Substitutions in a minibinder against a Caloramator HNH endonuclease

The target is an HNH endonuclease from Caloramator, possibly a single domain of it: MFIDPKFKIALKCKECGKFKVFDIDLFKEKLGSFHCDCKNNILNYGIKGANIILEADCVFCNKKHRLKFKVRDIIEKPLKIINCPFTDFEIIFAGKNNSVDDIISKYESDMIELLKLLGFDIQVNLRRF

The starting minibinder is: VSKRHLRNLKNWLISNEDKLTPSKRFAVLRVIRKVIRSLKKGSSARRRVLRRQKRVIRRLLSDEKAIQELISILEAIINN

Structure prediction before any mutation:
């Protein structure tokens, strides 16, 4: 059985408001630390046995969440969506190929549609989200 | 959703812009999106969505006037 340990992981930085996308290769690094361009540490990960431990800085509840998942559930699926345990909003996207980029684009499209519905000028307001 | 309610949401967002970090503004927009999407559901489901979003609003914001204003607009939306 062939297992591809490479995937992308994305979350939104609470300080700058931008989605950040990181590449992870579990055969190269069993643990890692990711920072936004604004220097905020937004995600740490580590492998413990068959599990991956994520420590994520949550944009919605302003707490660090320590979340445990089976490695297989992340690397063998095209997309894993992880929610804040308190708000149930989607906070982390992990996946293969273009799946993370595609869900971010859908997320941003949904926000553009909402801003239009509310009557905002999209060109002026687009970067705020 | 009526034009009046949409205008009230826009005005609330403008009036509170200085009180919202980019991430909090994003989170408030997600709340609004969930409530508007709930209008496709039955009455009890809409109320469950709003009840949960009220809790989220209170976690996101500290200004009680802003909280009550937003909740009032959202309640008016689901009751129409």
């Amino acid at each position: 059985m062939f297992i591809d340990p490479k995937f992308k992981i994305a979350l939104k930085c609470k300080e700058c408001g931008k989605f950040k996308v990181f590449d992870i290769d579990l055969f190269k690094e069993k643990l890692g630390s990711f920072h936004c361009d604004c220097k905020n540490n937004i995600l740490n990960y580590g492998i413990k046995g068959a599990n991956i431990i994520l420590e994520a800085d949550c944009v919605f509840c302003n707490k660090k969440h320590r979340l445990k998942f089976k490695v297989r559930d992340i690397i063998e699926k095209p997309l894993k969506i992880i929610n804040c345990p308190f708000t149930d909003f989607e906070i982390i996207f992990a996946g293969k190929n273009n799946s993370v980029d595609d869900i971010i684009s859908k997320y941003e499209s949904d926000m553009i549609e909402l801003l239009k519905l509310l009557g905002f000028d999209i060109q002026v307001n687009l970067r705020r989200f | 959703v009526s034009k009046r309610h949409l205008r009230n949401l826009k005005n609330w967002l403008i009036s509170n812009e200085d009180k919202l970090t980019p991430s909090k503004r994003f989170a408030v927009l997600r709340v609004i999106r969930k409530v508007i999407r709930s209008l496709k559901k039955g009455s009890s489901a809409r109320r469950r969505v709003l009840r949960r979003q009220k809790r989220v609003i209170r976690r996101l914001l500290s200004d009680e006037k802003a909280i009550q204003e937003l909740i009032s607009i959202l309640e008016a939306i689901i009751n129409n």

All structures and binding changes described here are computational predictions, not experimental observations.

Round 1. In this binder, Arg37→Leu is predicted to leave binding essentially unaltered. Arg37, on the second helix, forms a salt bridge with the target's Asp110, whereas leucine finds no steady partner. The bridge appears dispensable, perhaps because the binder's Arg33 also pairs with Asp110. The starting sequence remains the working design.

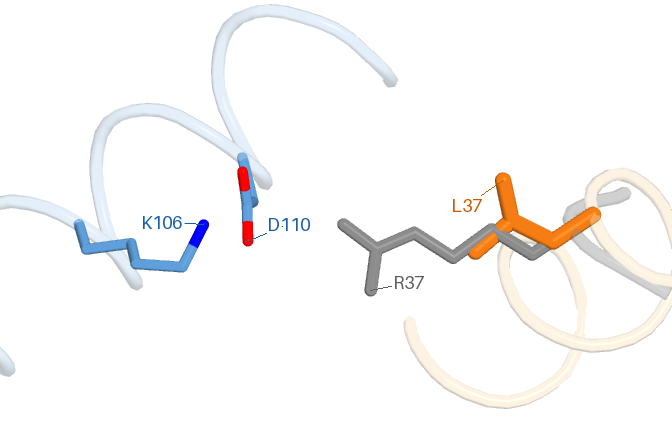
Arg37→Leu beside target Lys106 and Asp110, with the old side chain in gray, the new one in orange and target residues in blue. In every panel, a dashed line is a polar contact in that particular model; a bond that most other predictions lack is treated as absent in the text.

Round 2. If Leu60→Asp were made, binding would probably be severely compromised. Leu60, on the third helix, only grazes the target's Phe60, yet with aspartate the model cannot place the binder with confidence. So slight a contact does not explain the loss. A charge in place of leucine may disturb the binder's own helix packing, or be costly to bury near an aromatic ring. Leucine stays.

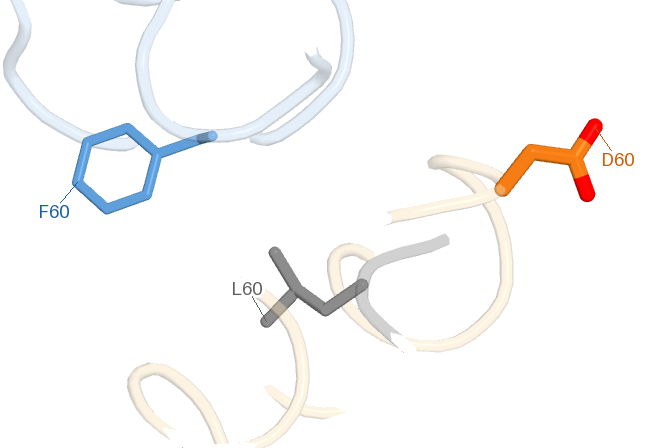
Leu60→Asp near target Phe60, with the variant laid onto the earlier design's pose.

Round 3. Taken alone, the Glu17→Gln variant is predicted to bind about as tightly as the working design. Glu17, on the first helix, lies against the target's Arg128 and forms a salt bridge with it. Neutral glutamine merely brushes Arg128 and Phe129. Exposed ion pairs often yield little net energy because water solvates the separated charges well, which may be the case here. Glutamate is retained.

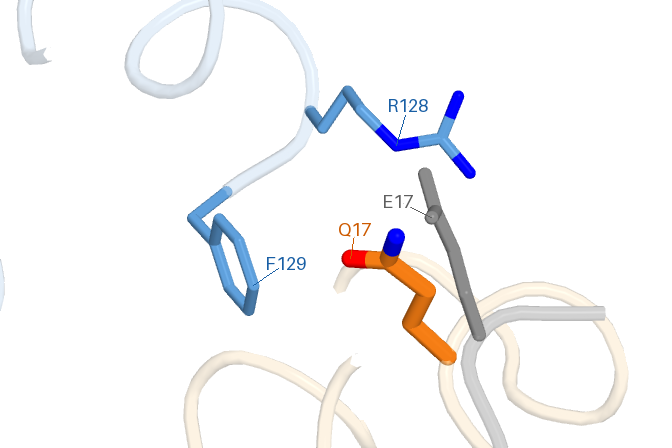
Glu17→Gln with target Arg128 and Phe129.

Round 4. For Leu6→Ser, the prediction is that binding holds. Leu6, early in the first helix, rests on the target's Leu117. Serine instead makes a hydrogen bond to the backbone of that residue and touches the neighbouring Leu118. The polar contact may compensate for the smaller nonpolar surface, but it brings no advantage and is not adopted.

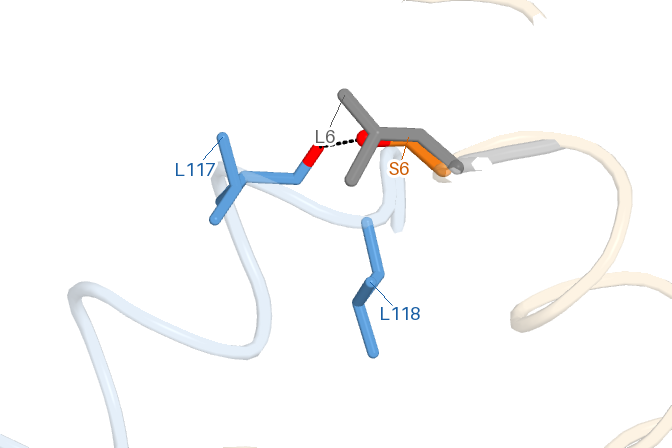
Leu6→Ser with target Leu117 and Leu118.

Round 5. In this binder, Phe26→Tyr is predicted to boost binding. Phe26, on the second helix, sits among the target's Lys12, Phe60 and Met111. Tyrosine keeps these partners and also reaches the target's Val59, although the binder's Val56 loses touch with target Phe89. The site mixes nonpolar side chains with a lysine, and plausibly suits an aromatic ring with a polar tip, though no hydrogen bond from the hydroxyl is evident. Tyr26 enters the working design.

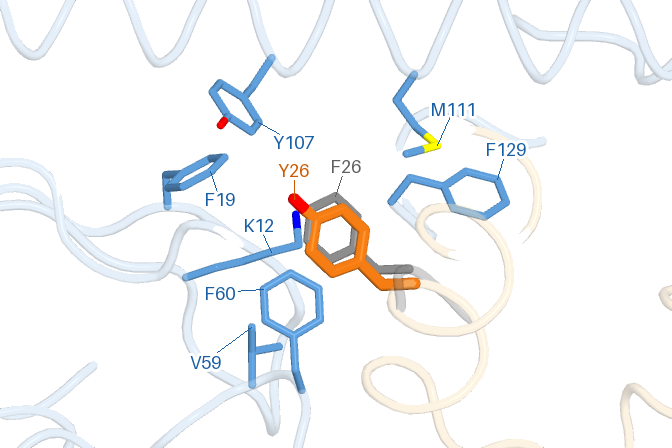
Phe26→Tyr among target residues including Lys12, Val59, Phe60 and Met111.

Round 6. If Tyr26→Asp were made, binding would probably be weakened. Aspartate forms a salt bridge with the target's Lys12 and a hydrogen bond with its Tyr107, but gives up the ring's packing against Val59, Phe60 and Met111. The binder's Arg30 also gains hydrogen bonds while losing contact with Met111. The new polar interactions apparently cannot repay the lost nonpolar burial, which suggests that the ring is what this site chiefly requires. Tyrosine stays.

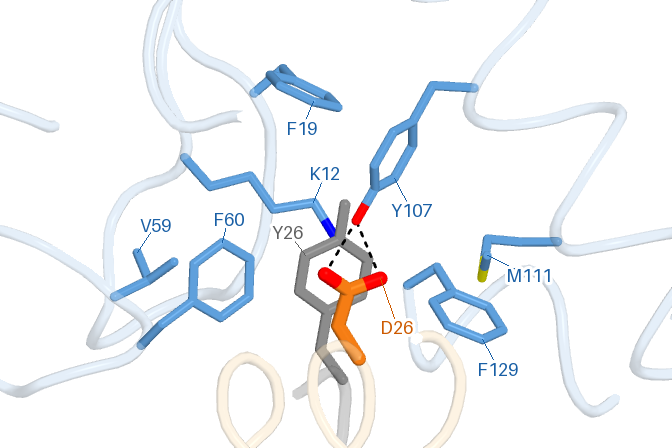
Tyr26→Asp among target residues including Lys12, Val59, Phe60, Tyr107 and Met111.

Round 7. The Val56→Ile variant may well bind the target as tightly as the working design. Valine, on the third helix, touches the target's Thr87, and the longer isoleucine extends to Phe89 as well. Meanwhile the binder's Arg59 loses contact with target Phe86, so the changes may offset each other. Either branched side chain seems to fit, and valine is kept.

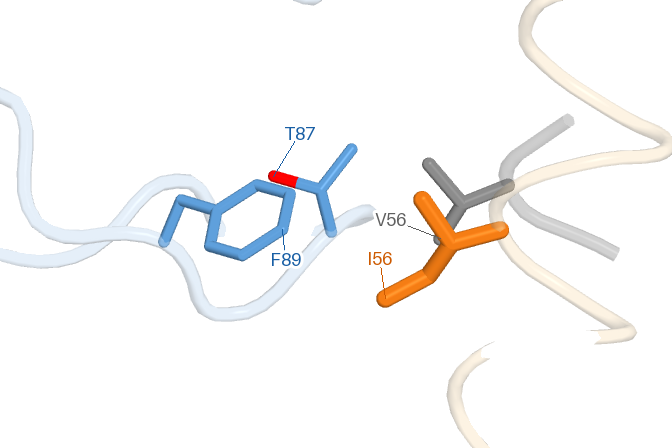
Val56→Ile with target Thr87 and Phe89.

Round 8. With Ala27→Gln, the modelled binding worsens. Ala27, on the second helix, presents its methyl group to the target's Phe60. Glutamine keeps that partner, touches the target's Val59 and forms a hydrogen bond to its backbone, but the binder's Ser23 and Tyr26 both lose their contacts with Val59. The larger side chain seems to crowd a close-fitting patch at its neighbours' expense. Alanine is retained.

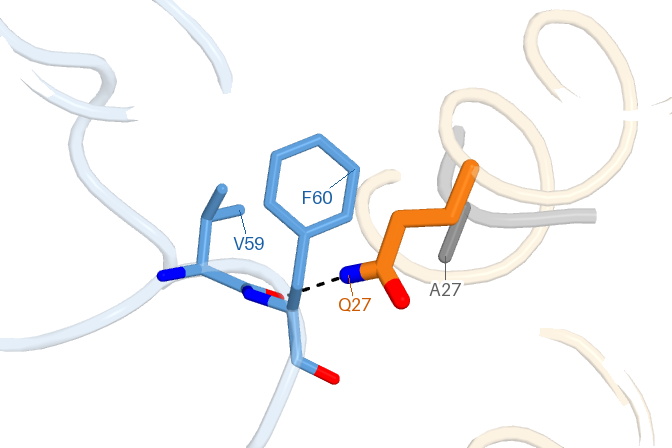
Ala27→Gln with target Val59 and Phe60.

Round 9. In this binder, Arg33→Lys makes no appreciable difference to predicted binding. Arg33, on the second helix, pairs with the target's Asp110 and lies against its Leu114. Lysine preserves the salt bridge but not the leucine contact. Either positive side chain appears adequate opposite this acidic residue, and the working design keeps arginine.

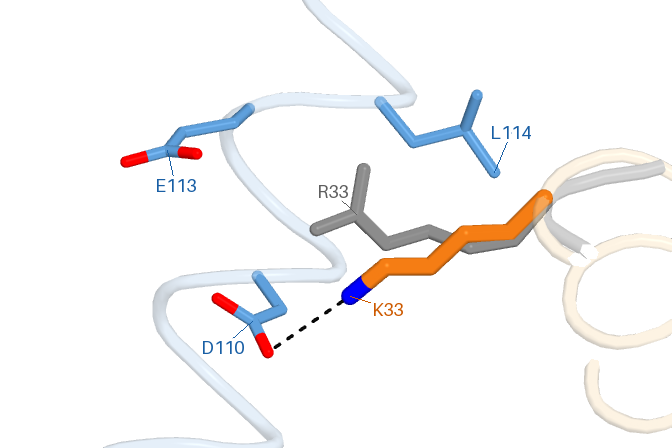
Arg33→Lys with target Asp110, Glu113 and Leu114.

Round 10. If Ser23→Gly were made, binding would probably be improved. Serine, near the start of the second helix, touches the target's Lys14 and Val59. Glycine instead forms a backbone-to-backbone hydrogen bond with Lys14. The binder's Thr21 also bonds to the Lys14 backbone, and its Pro22 settles against target Cys16. Removing the side chain seems to let the helix end approach this target loop more closely. The gain comes even though the binder's Tyr26 loses contact with Val59 and Phe60, and Met111 now touches the binder's Arg33 rather than its Leu29. Gly23 joins Tyr26 in the working design.

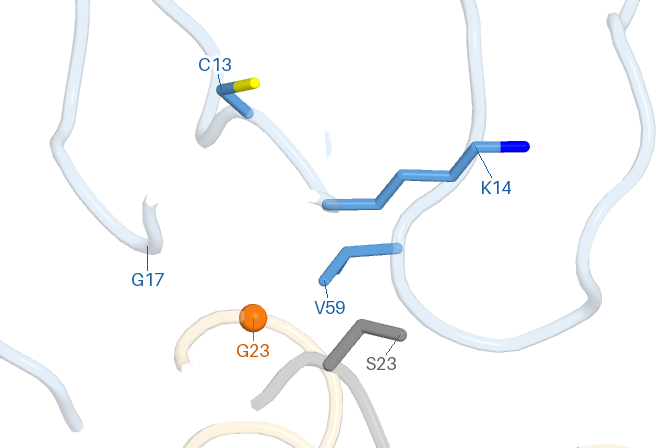
Ser23→Gly with target Cys13, Lys14, Gly17 and Val59.

Round 11. Taken alone, the Arg30→Met variant is expected to bind about as tightly as the working design. Arg30, on the second helix, lies among the target's Phe60, Phe89, Tyr107 and Met111 and forms a salt bridge with its Glu90. Methionine loses the bridge but keeps all those packing partners. Arginine thus seems to serve here largely as a long, flexible chain filling a nonpolar site. It remains in place.

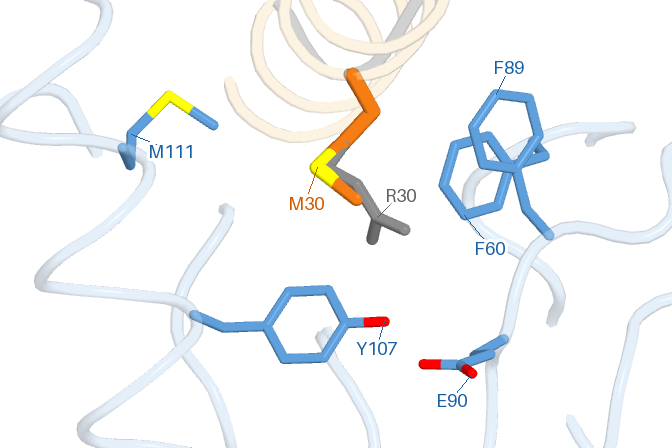
Arg30→Met with target Phe60, Phe89, Glu90, Tyr107 and Met111.

Round 12. When Arg33→Lys is tried again, now with Gly23 present, predicted binding holds. In this setting arginine bridges to the target's Asp110 and Glu113 and touches its Met111 and Leu114. Lysine engages only Asp110, and the binder's Arg37 loses its own bridge to that residue. As in round 9, arginine's wider network seems to add little. The substitution is not carried forward.

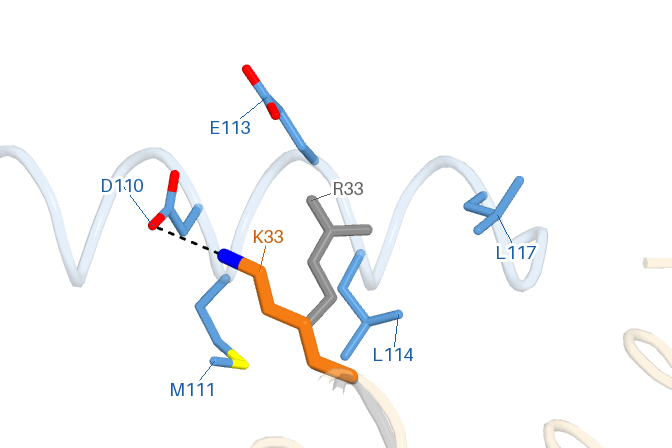
Arg33→Lys with target Asp110, Met111, Glu113, Leu114 and Leu117.

Round 13. In this binder, Arg25→Lys is not predicted to alter binding appreciably. Arg25, on the second helix, makes only glancing contact with the target's Leu115 and Phe120. Lysine lies against target Phe129, while the binder's Tyr26 loses contact with that ring. One contact appears simply to replace another, and arginine is kept.

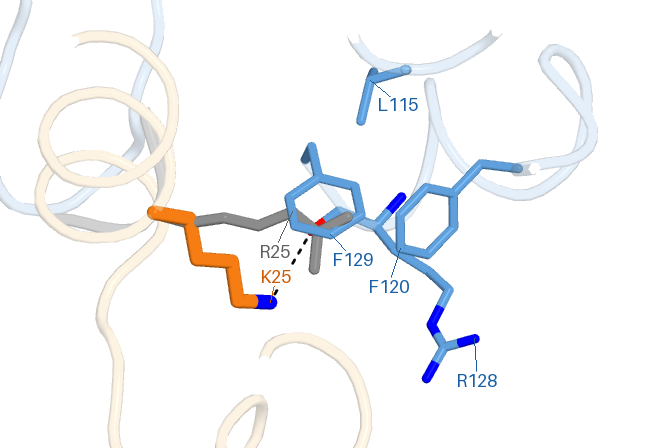
Arg25→Lys with target Leu115, Phe120, Arg128 and Phe129.

Round 14. If Ile36→Trp were made, binding would probably be little affected. Isoleucine, on the second helix, scarcely reaches the target's Leu114 and Leu117, whereas the large indole rests on both. However, the binder's Leu6 loses its contact with Leu117. Tryptophan may therefore be taking over surface that was already covered. Isoleucine stays.

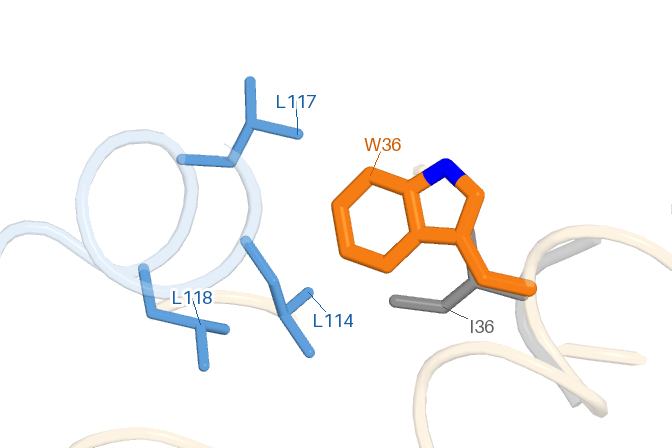
Ile36→Trp with target Leu114, Leu117 and Leu118.

Round 15. The Lys34→Arg variant may well match the working design in affinity. Lysine, on the second helix, lies against the target's Phe89. Arginine does likewise and adds hydrogen bonds to the backbone of target Thr87 and Asp88, while the binder's Gln53 loses contact with Phe89. The new bonds may do little more than replace bonds to water. Lysine is retained.

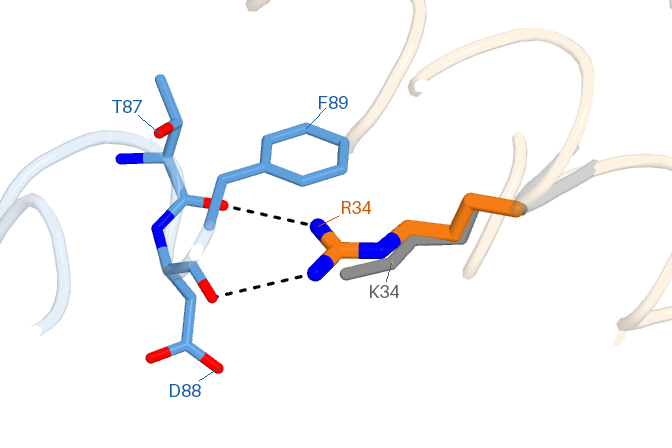
Lys34→Arg with target Thr87, Asp88 and Phe89.

Round 16. For Pro22→Trp, the prediction is that binding worsens. Proline, at the start of the second helix, touches the target's Cys16. Tryptophan spreads across the target's Lys12, Lys14, Gly17, Val59, Arg128 and Phe129 and forms a hydrogen bond to the backbone of Arg127. Yet the binder's Thr21 and Gly23 both lose their hydrogen bonds to the Lys14 backbone. The bulky ring probably prevents the close approach gained in round 10, and its broad contact does not compensate. Proline stays.

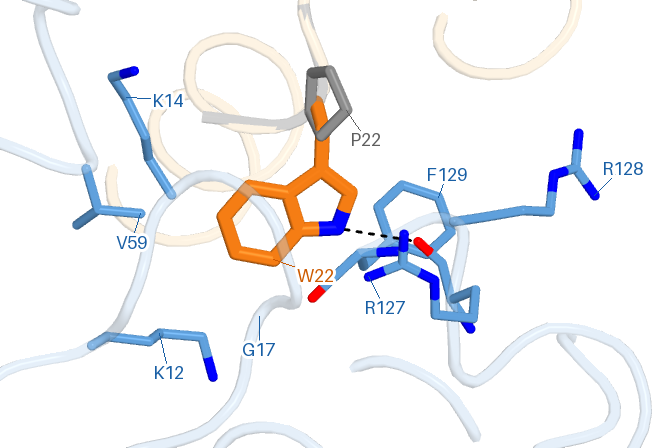
Pro22→Trp among target residues including Lys12, Lys14, Val59, Arg127 and Phe129, with the old binder laid onto the new pose.

Round 17. In this binder, Val31→His reduces predicted binding. Both side chains, on the second helix, touch the target's Phe89, and the gains and losses elsewhere offer no clear explanation. One possibility is that the larger, more polar imidazole fits this nonpolar spot less well and pays a price for shedding water. Valine is kept.

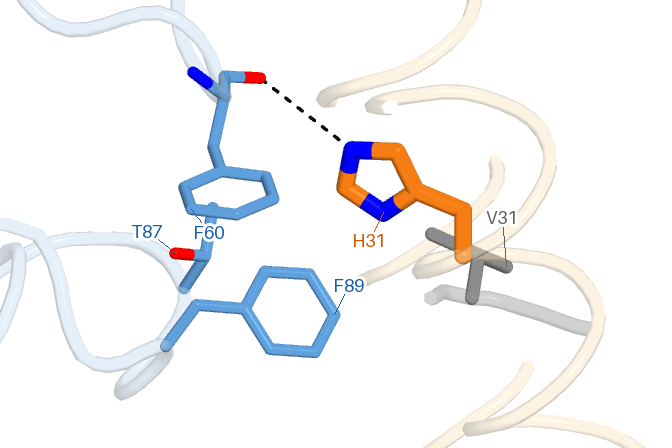
Val31→His with target Phe60, Thr87 and Phe89.

Round 18. If Leu9→Ala were made, binding would probably stay much the same. Leu9, on the first helix, packs against the target's Leu118, which alanine hardly reaches. Small shifts elsewhere, including a new contact between the binder's Ile36 and target Leu117, may make up the difference. Leucine is retained.

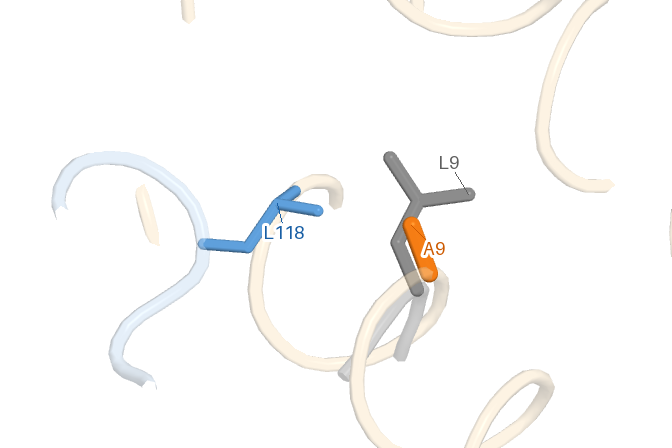
Leu9→Ala with target Leu118.

The best design overall carries Ser23→Gly/Phe26→Tyr. It is predicted to bind far better than the starting design, and its interface is modelled with confidence. Its sequence is: VSKRHLRNLKNWLISNEDKLTPGKRYAVLRVIRKVIRSLKKGSSARRRVLRRQKRVIRRLLSDEKAIQELISILEAIINN

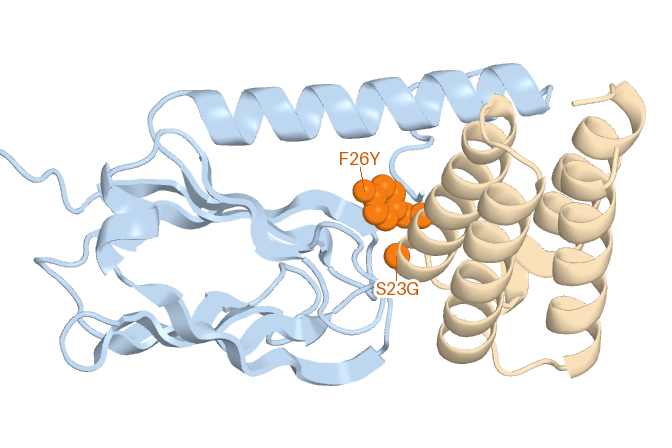
The final complex, with the target in pale blue, the binder in pale orange and the side chains that differ from the start as orange spheres.

Against this target, the predictions favor a binder whose second helix fits closely and carries most of the interface. Glycine at binder position 23, beside Pro22, appears to let that helix and the preceding Thr21 form hydrogen bonds with the target's Lys14 backbone. Position 26 is best served by an aromatic ring, with tyrosine preferred, against target Lys12, Met111 and Phe129. Small Ala27 and nonpolar Val31 suit the target's Phe60 and Phe89, and position 30 accepts a long side chain, charged or not. Leu60 on the third helix is worth preserving despite its modest contact. The binder's Leu29 and Ile32 cover target Leu114, and its Lys10, Leu13 and Ile14 cover target Phe120, but these positions are untested.

The predictions are tolerant at binder positions 6, 9, 25, 34, 36 and 56, and position 33 takes either arginine or lysine opposite target Asp110. The salt bridges from binder positions 17, 30 and 37 can each be given up singly. What they disfavor is aspartate at 26 or especially 60, histidine at 31, and added bulk at 22 or 27, where new contacts come at the expense of an existing close fit.